# Reading a nanobody interface, one mutant at a time

The target is a DUF3293 domain-containing protein from Pinirhizobacter: MALVNAHDTAYRRTDYRVRLPRGGHASIRVDAPLPPELSAVIGEACWAIITGWNPGSVRQSPEVNRAAQRRLLGLLKAASPSVLWPSVGVGNQLWREASLFVVGIDAWRILAIAEACGQHAIVCGKGKARPALAWL

The starting binder is a nanobody: QVQLVESGGGLVQPGGSLRLSCAASRSLSDFFIMGWYRQAPGKERESVASHFRRGIINYADSVKGRFTISRDNAKNTVYLQMNSLKPEDTAVYYCTTIDAFTFDRSWGQGTQVTVSS

Predicted structure:
């Protein structure tokens, strides 16, 4: 799909490091197998990596990004996920973007929340399927 | 609160076509996402086709190239044109929305589609 080629490469190169409760991180990458630690908590459920940072892929101040992430957290909590853990997307040129790993929320509700946050895409999946991009 | 009324289901032979309609009681601009789920006997509901308010359309892999979702904003109606129907498409089809203000999902009553010889 060529509709969002400039952003597609960036998403596919990003390492989404999910913070584990016992310490350390587990990485999610588009089209790569899920790490076992995350497969275990996902089970057969829907999951996503979603951020409020940098709507429209336009860099924002730290204050704006923190506020956007607080709003996102509130929306996700209201949806009663089974898992809601911090993550960070690590991209080219040492770029870092805060995100949230969420399990067990209605897939369309997650997509709608991401659209409301001005995001072009999210990384998501169901069960053991490889992580994929969902374009907004 | 929204009311969603589906129509257009029925019995059809393999290879046939049906067009489903879903009339919403509110403007389609009130929804981030509107579209169709289906549920076959003994299976979970699954997404079939979705139409984002901003124009992005998604289809389940099993229906790509055969089904087309469209909207008529003046009539507050969403359509699912289903072509080249297969027995595996037999299911109750539900119109469904995600509200742009509350993020709540709403469901229609469902319409039966049966594909058999």

The site is largely helical. The target offers Trp108 and a hydrophobic patch of Leu75, Ala112, Ile113 and Ala116, along with the charged Asp106, Arg109, Glu115 and Lys126. The nanobody meets them with its framework and its three variable loops, CDR1 to CDR3. Numbering is sequential along each chain and follows no antibody scheme.

Every structure and outcome here reflects a prediction model's view of the interface, not a laboratory measurement. Each mutant is made from and compared with the current lead, initially the starting binder, and replacements carry forward only when they improve on it.

## 1. Phenylalanine 103 to aspartate

Phe103 in CDR3 rests against target Leu75, Arg109, Ala112, Ile113 and Ala116. Judged against the current lead, the aspartate mutant's predicted hold is far looser. No reliable binding arrangement emerges, probably because a short, charged side chain cannot cover this hydrophobic patch and is costly to bury.

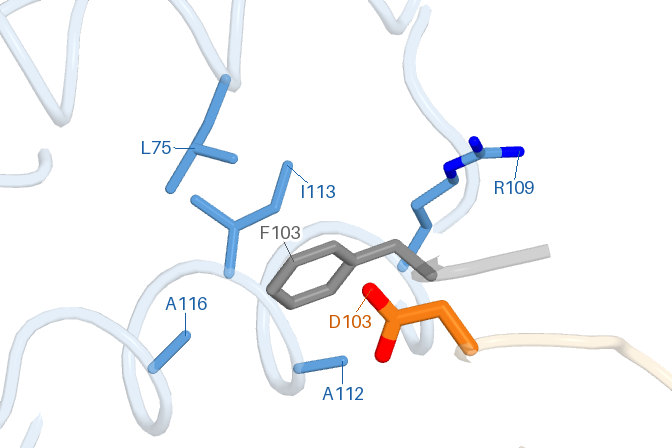
Phenylalanine 103 to aspartate, with the old side chain gray, the new one orange, and target Leu75, Arg109, Ala112, Ile113 and Ala116 blue. These views use one predicted model apiece and draw its polar contacts as dashes; the text goes by what most predictions agree on, which may be fewer bonds.

## 2. Phenylalanine 52 to serine

Phe52 in CDR2 touches target Leu111 and Leu136. When serine is introduced, modelled binding is essentially unchanged. Ser52 has no steady partner, and other contacts shift: binder Arg53 gains a salt bridge to target Glu115, while binder Glu44 loses one to Lys126. Gains may roughly offset losses.

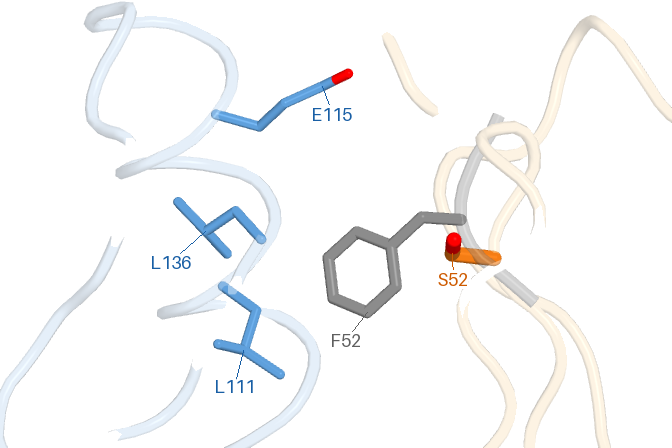
Phenylalanine 52 to serine, with target Leu111, Glu115 and Leu136.

## 3. Serine 50 to tyrosine and arginine 105 to phenylalanine

Ser50 in CDR2 and Arg105 in CDR3 both touch target Trp108, and Arg105 forms a salt bridge with target Asp106. The computed result for this pair is much weaker binding. The nanobody cannot be placed confidently. Crowding around Trp108 or the missing charge could be responsible, but neither replacement is isolated.

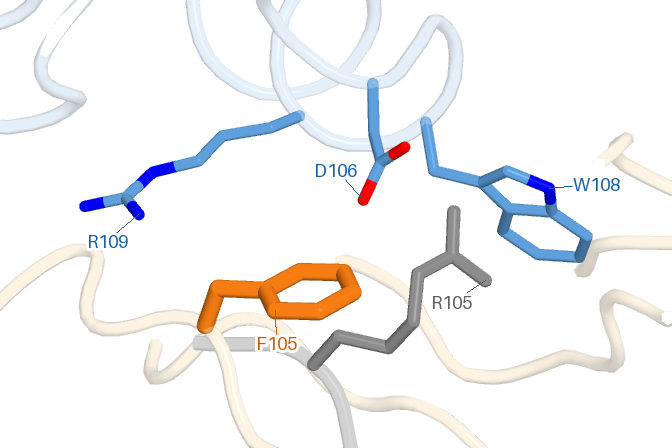
Arginine 105 to phenylalanine, with target Asp106, Trp108 and Arg109.

## 4. Phenylalanine 32 to tyrosine

Phe32 in CDR1 lies against target Ala112, Glu115 and Ala116. If tested, the tyrosine mutant is expected to come out level with the current lead. Tyr32 touches the same residues, so its added hydroxyl apparently neither helps nor hinders.

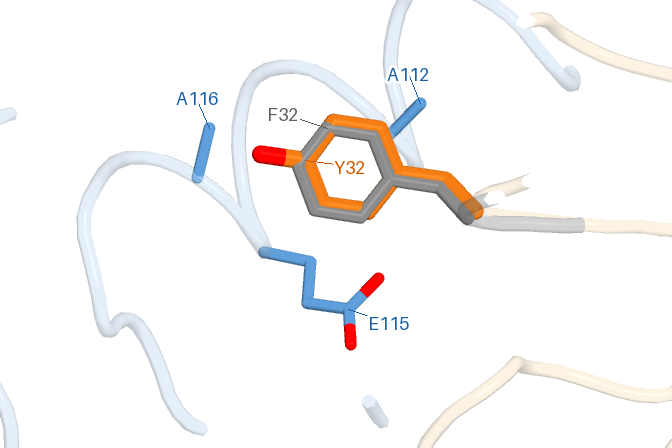
Phenylalanine 32 to tyrosine, with target Ala112, Glu115 and Ala116.

## 5. Phenylalanine 52 to valine

Valine replaces the CDR2 ring that meets target Leu111 and Leu136. The mutant's predicted grip loosens sharply, and no dependable complex appears. Since serine is tolerated, losing the ring is an insufficient explanation. Valine's branching next to the backbone may disturb the loop.

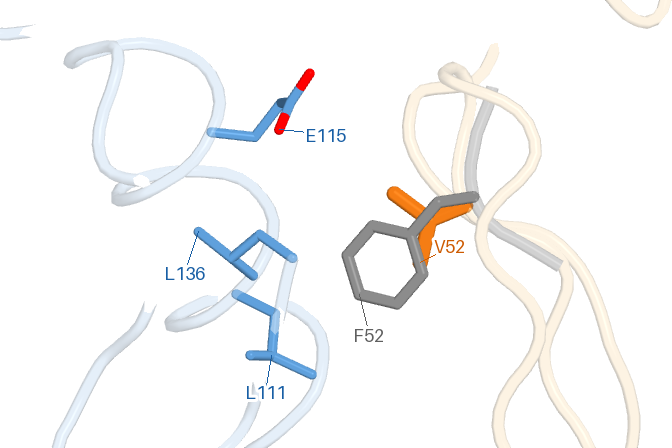
Phenylalanine 52 to valine, with target Leu111, Glu115 and Leu136.

## 6. Isoleucine 98 to glutamate

Ile98 in CDR3 sits against target Trp108, Arg109 and Ala112. The expected effect of glutamate is that binding gets much weaker. The model settles on no convincing arrangement. Although Arg109 offers an opposite charge, burying a carboxylate beside Trp108 probably costs more than such pairing could return.

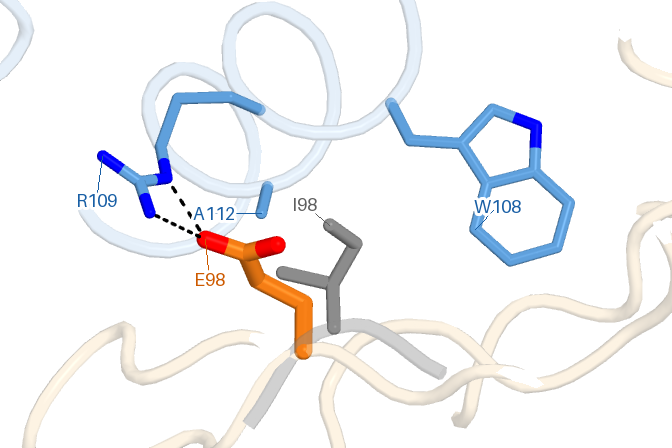
Isoleucine 98 to glutamate, with target Trp108, Arg109 and Ala112.

## 7. Phenylalanine 32 to valine

This replacement removes the CDR1 ring touching target Ala112, Glu115 and Ala116. Against the current lead, the mutant's predicted hold is firmer, and Val32 is carried forward. It still touches Ala112 and Glu115. Binder Arg53 gains a salt bridge to Glu115, while binder Glu44 loses its bridge to Lys126. A smaller side chain may let neighbouring residues settle better.

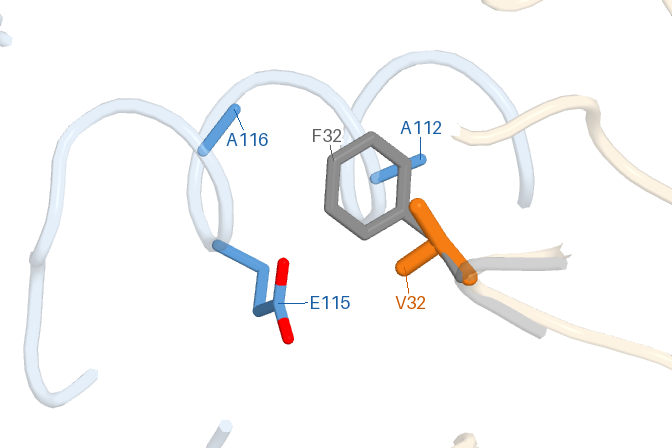
Phenylalanine 32 to valine, with target Ala112, Glu115 and Ala116.

## 8. Arginine 105 to glutamine

Binder Arg105 pairs with target Asp106 and leans on Trp108. With glutamine introduced, predicted binding stays about the same. Gln105 and framework Tyr37 both form hydrogen bonds to Asp106, amid other contact shifts. Neutral donors can apparently stand in for the salt bridge.

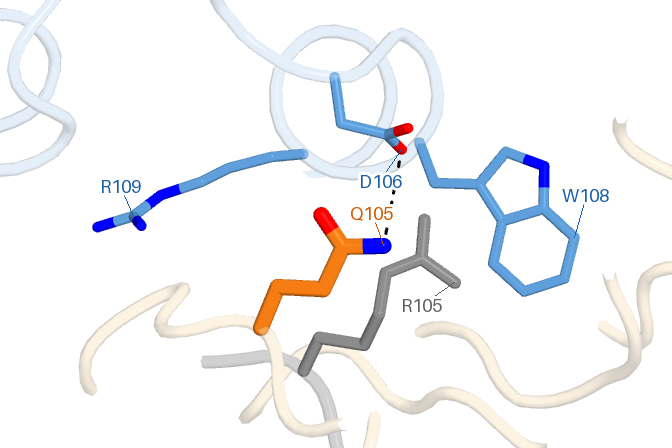
Arginine 105 to glutamine, with target Asp106, Trp108 and Arg109.

## 9. Methionine 34 to leucine and glycine 35 to isoleucine

Met34 and Gly35 in CDR1 only graze target Trp108. The computation gives much weaker binding for this pair, with no trustworthy placement of the nanobody. Isoleucine may fill space that Trp108 needs, or either replacement may disturb the nanobody's own packing.

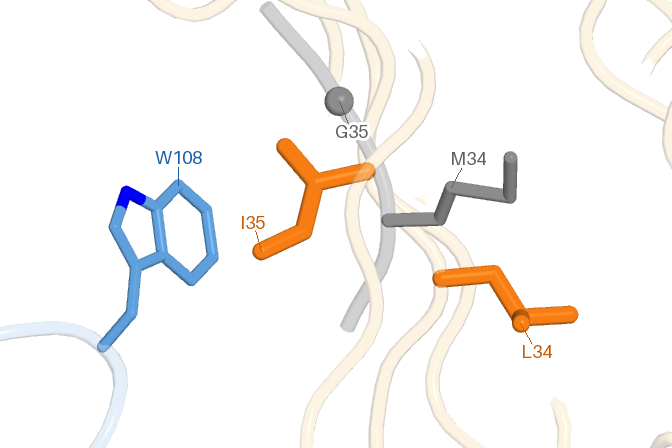
Methionine 34 to leucine and glycine 35 to isoleucine, with target Trp108.

## 10. Isoleucine 98 to leucine

An isomer replaces binder Ile98, which contacts target Trp108, Arg109 and Ala112. In a test, this mutant is predicted to fall far behind the current lead. Leu98 keeps Trp108 and Arg109 but loses Ala112. Side-chain shape seems to matter, though so small a contact change hardly explains so large a drop.

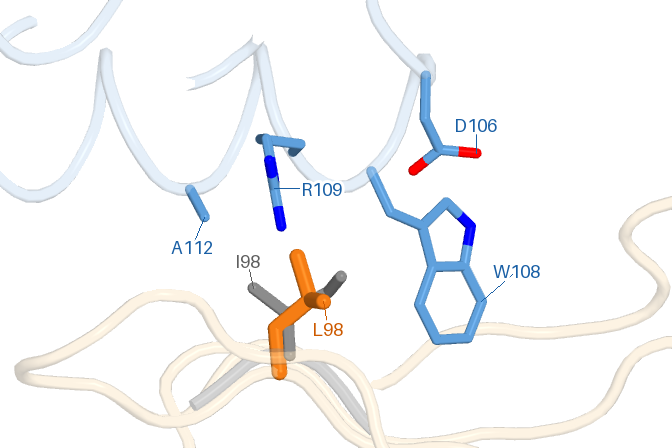
Isoleucine 98 to leucine, with target Asp106, Trp108, Arg109 and Ala112.

## 11. Phenylalanine 103 to leucine

Binder Phe103 covers the hydrophobic patch and, in the current lead, makes a backbone hydrogen bond to target Arg109. With leucine, the modelled grip loosens. Leu103 reaches target Leu75, Ile113 and Ala116 but loses Arg109 and Ala112. It fares better than aspartate, suggesting that hydrophobicity helps and the ring's breadth adds more.

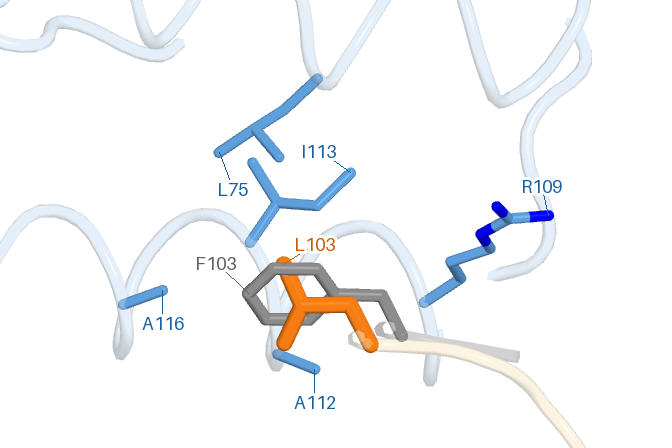
Phenylalanine 103 to leucine, with target Leu75, Arg109, Ala112, Ile113 and Ala116.

## 12. Phenylalanine 52 to tryptophan and isoleucine 98 to valine

Binder Phe52 touches target Leu111 and Leu136, while binder Ile98 touches Trp108, Arg109 and Ala112. The predicted effect of replacing both is that binding gets much weaker. No well-defined complex results. Tryptophan may be too bulky, but this mutant alone cannot separate the two effects.

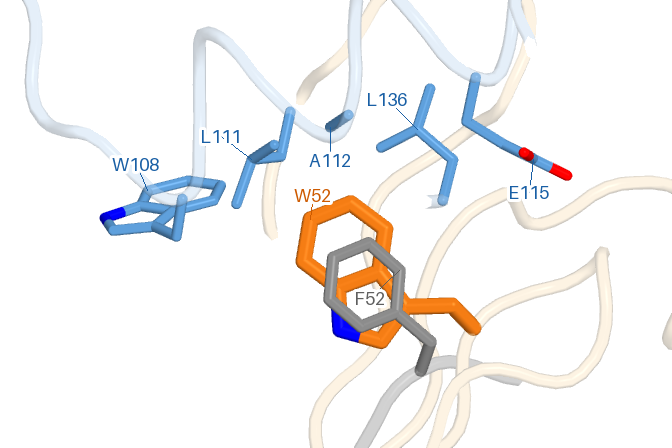
Phenylalanine 52 to tryptophan, with target Trp108, Leu111, Ala112, Glu115 and Leu136.

## 13. Arginine 105 to lysine

Lysine preserves the charge of binder Arg105, which contacts target Asp106 and Trp108. Compared with the current lead, the mutant's computed hold is firmer, so Lys105 joins Val32. It keeps the Asp106 salt bridge and lies against that residue instead of Trp108, which gains packing from framework Ser47. The shorter side chain may fit Asp106 more comfortably.

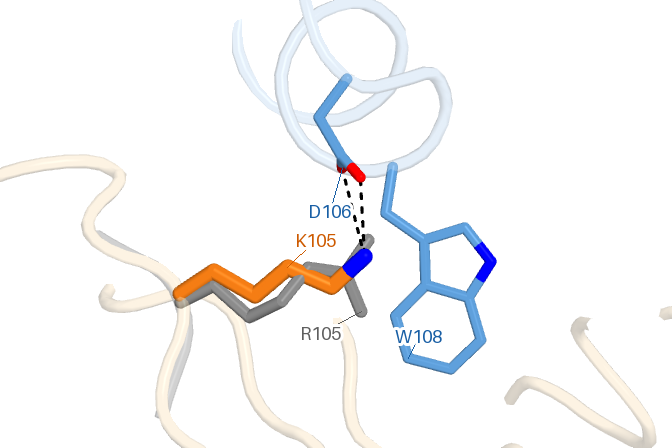
Arginine 105 to lysine, with target Asp106 and Trp108.

## 14. Isoleucine 33 to threonine

Ile33 in CDR1 rests on target Trp108 and Ala112. When threonine is introduced, predicted binding is greatly weakened, and the nanobody's position becomes uncertain. Threonine is similarly branched but smaller and more polar, so nonpolar cover for Trp108 is probably what goes missing.

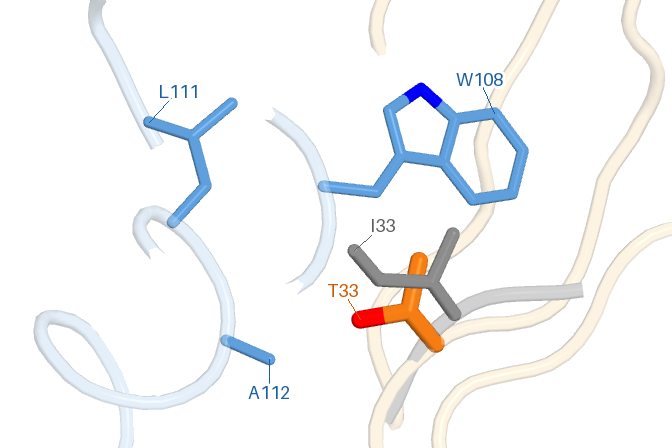
Isoleucine 33 to threonine, with target Trp108, Leu111 and Ala112.

## 15. Isoleucine 98 to leucine and lysine 105 to histidine

Binder Ile98 meets target Trp108, Arg109 and Ala112, and binder Lys105 pairs with Asp106. Computed binding for the double mutant is much weaker. Leu98 loses Arg109, while His105 touches Trp108 and trades the Asp106 salt bridge for a hydrogen bond. Mutant 10 makes leucine the likelier cause, though histidine may contribute.

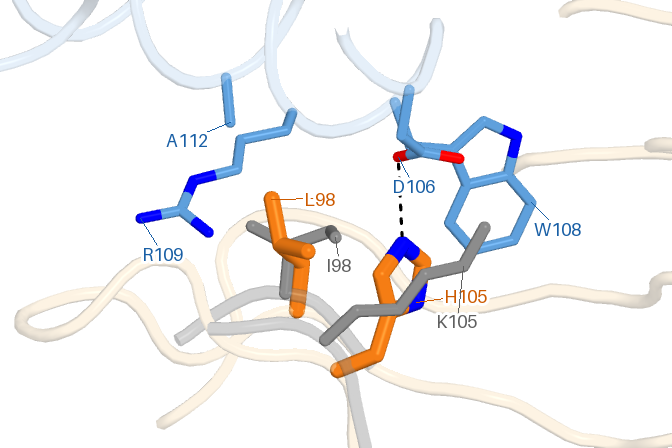
Isoleucine 98 to leucine and lysine 105 to histidine, with target Asp106, Trp108, Arg109 and Ala112.

## 16. Isoleucine 98 to valine

Valine shortens the CDR3 side chain lying against target Trp108, Arg109 and Ala112. If tested, it is expected to finish level with the current lead. Val98 keeps Trp108 and Ala112, as leucine does in mutant 15, so these contacts do not distinguish them. Branching at the beta carbon, shared by valine and isoleucine, may be the requirement. This also casts suspicion on tryptophan in mutant 12.

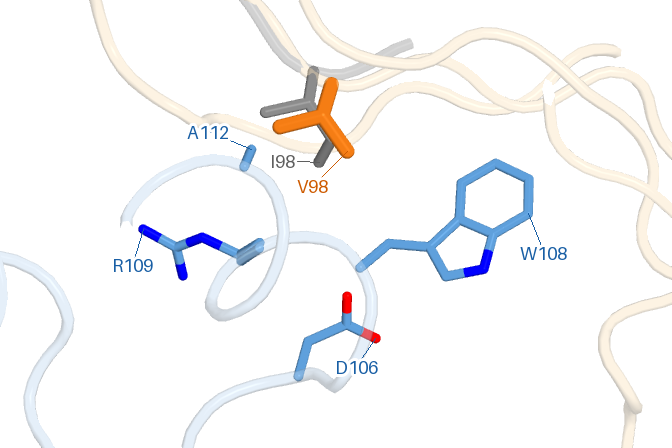
Isoleucine 98 to valine, with target Asp106, Trp108, Arg109 and Ala112.

## 17. Phenylalanine 52 to histidine

A polar ring replaces binder Phe52 beside target Leu111 and Leu136. The predicted grip loosens. His52 leaves both leucines and only brushes target Glu115. Binder Tyr37 gains a hydrogen bond to Asp106 and binder Asp104 a salt bridge to Arg109, but these apparently cannot compensate for a histidine without a firm partner.

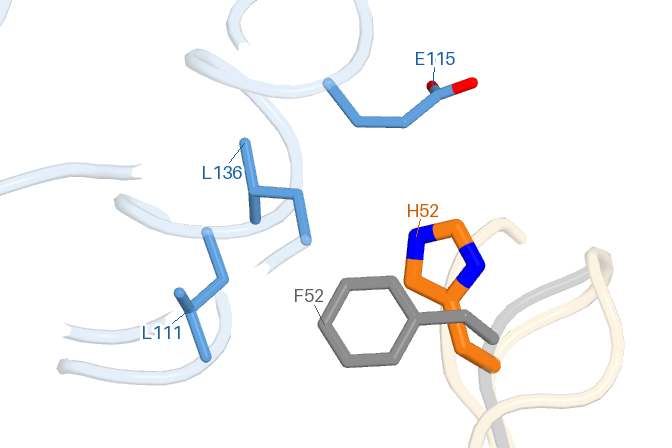
Phenylalanine 52 to histidine, with target Leu111, Glu115 and Leu136.

## 18. Phenylalanine 52 to histidine and lysine 105 to glutamine

Binder Phe52 contacts target Leu111 and Leu136, and binder Lys105 pairs with Asp106. The expected effect of replacing both is that binding gets stronger, and both are kept. His52 now forms a hydrogen bond to target Glu115, while binder Gln105 and Tyr37 bond to Asp106. Binder Asp104 pairs with Arg109, and Val32 loses its target contacts.

Histidine alone is unfavourable, and glutamine is neutral in an earlier lead, so the gain seems to depend on the combination. Glutamine may shift the nanobody enough for histidine to engage Glu115.

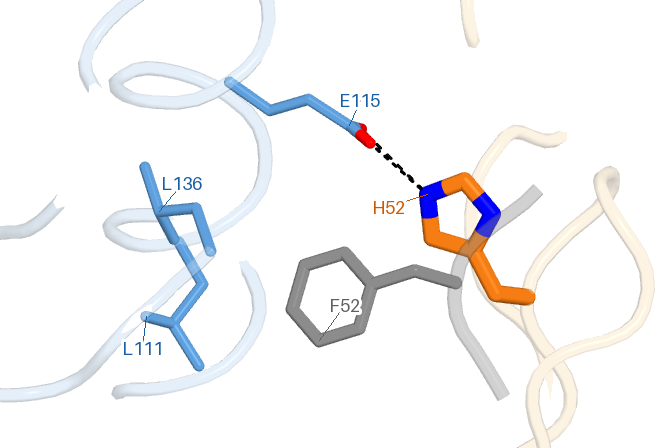
Phenylalanine 52 to histidine in the double mutant, with target Leu111, Glu115 and Leu136.

## What this target wants from a binder

The best design overall is mutant 18: QVQLVESGGGLVQPGGSLRLSCAASRSLSDFVIMGWYRQAPGKERESVASHHRRGIINYADSVKGRFTISRDNAKNTVYLQMNSLKPEDTAVYYCTTIDAFTFDQSWGQGTQVTVSS

It carries phenylalanine 32 to valine, phenylalanine 52 to histidine and arginine 105 to glutamine. Its predicted binding is far better than the starting binder's, with moderate confidence in the modelled interface.

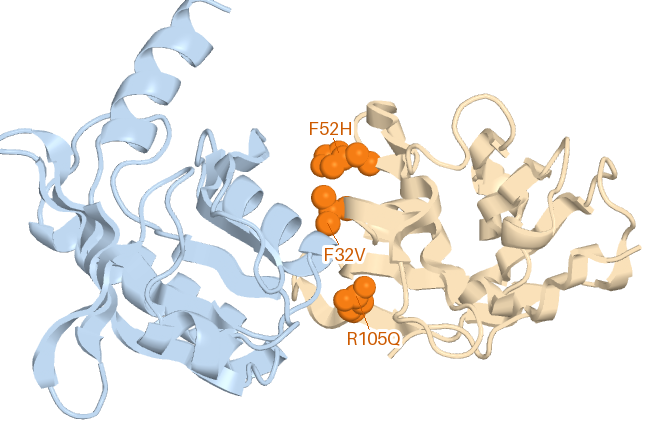
The final complex, with the target pale blue, the binder pale orange and the side chains that differ from the start as orange spheres.

The predictions favour a closely fitted hydrophobic centre. Binder Ile33, Tyr37, Ser47, Ser50, Thr96 and Ile98 surround target Trp108, while binder Phe103 covers the neighbouring patch. The preferred side chains are nonpolar at 33, beta-branched and hydrophobic at 98, and broad and aromatic at 103. At 32, valine does better than an aromatic ring.

Around that centre, they favour polar partners for the target's charges: binder Gln105 and Tyr37 for Asp106, His52 and Arg54 for Glu115, Asp104 for Arg109, and Glu44 for Lys126. His52 helps only alongside Gln105; with Phe52, lysine is the best residue tried at 105.

They disfavour acidic residues or leucine at binder positions 98 and 103, threonine at 33 and valine at 52. Added bulk at 35, 50 or 52 also looks risky, although that evidence comes only from double mutants.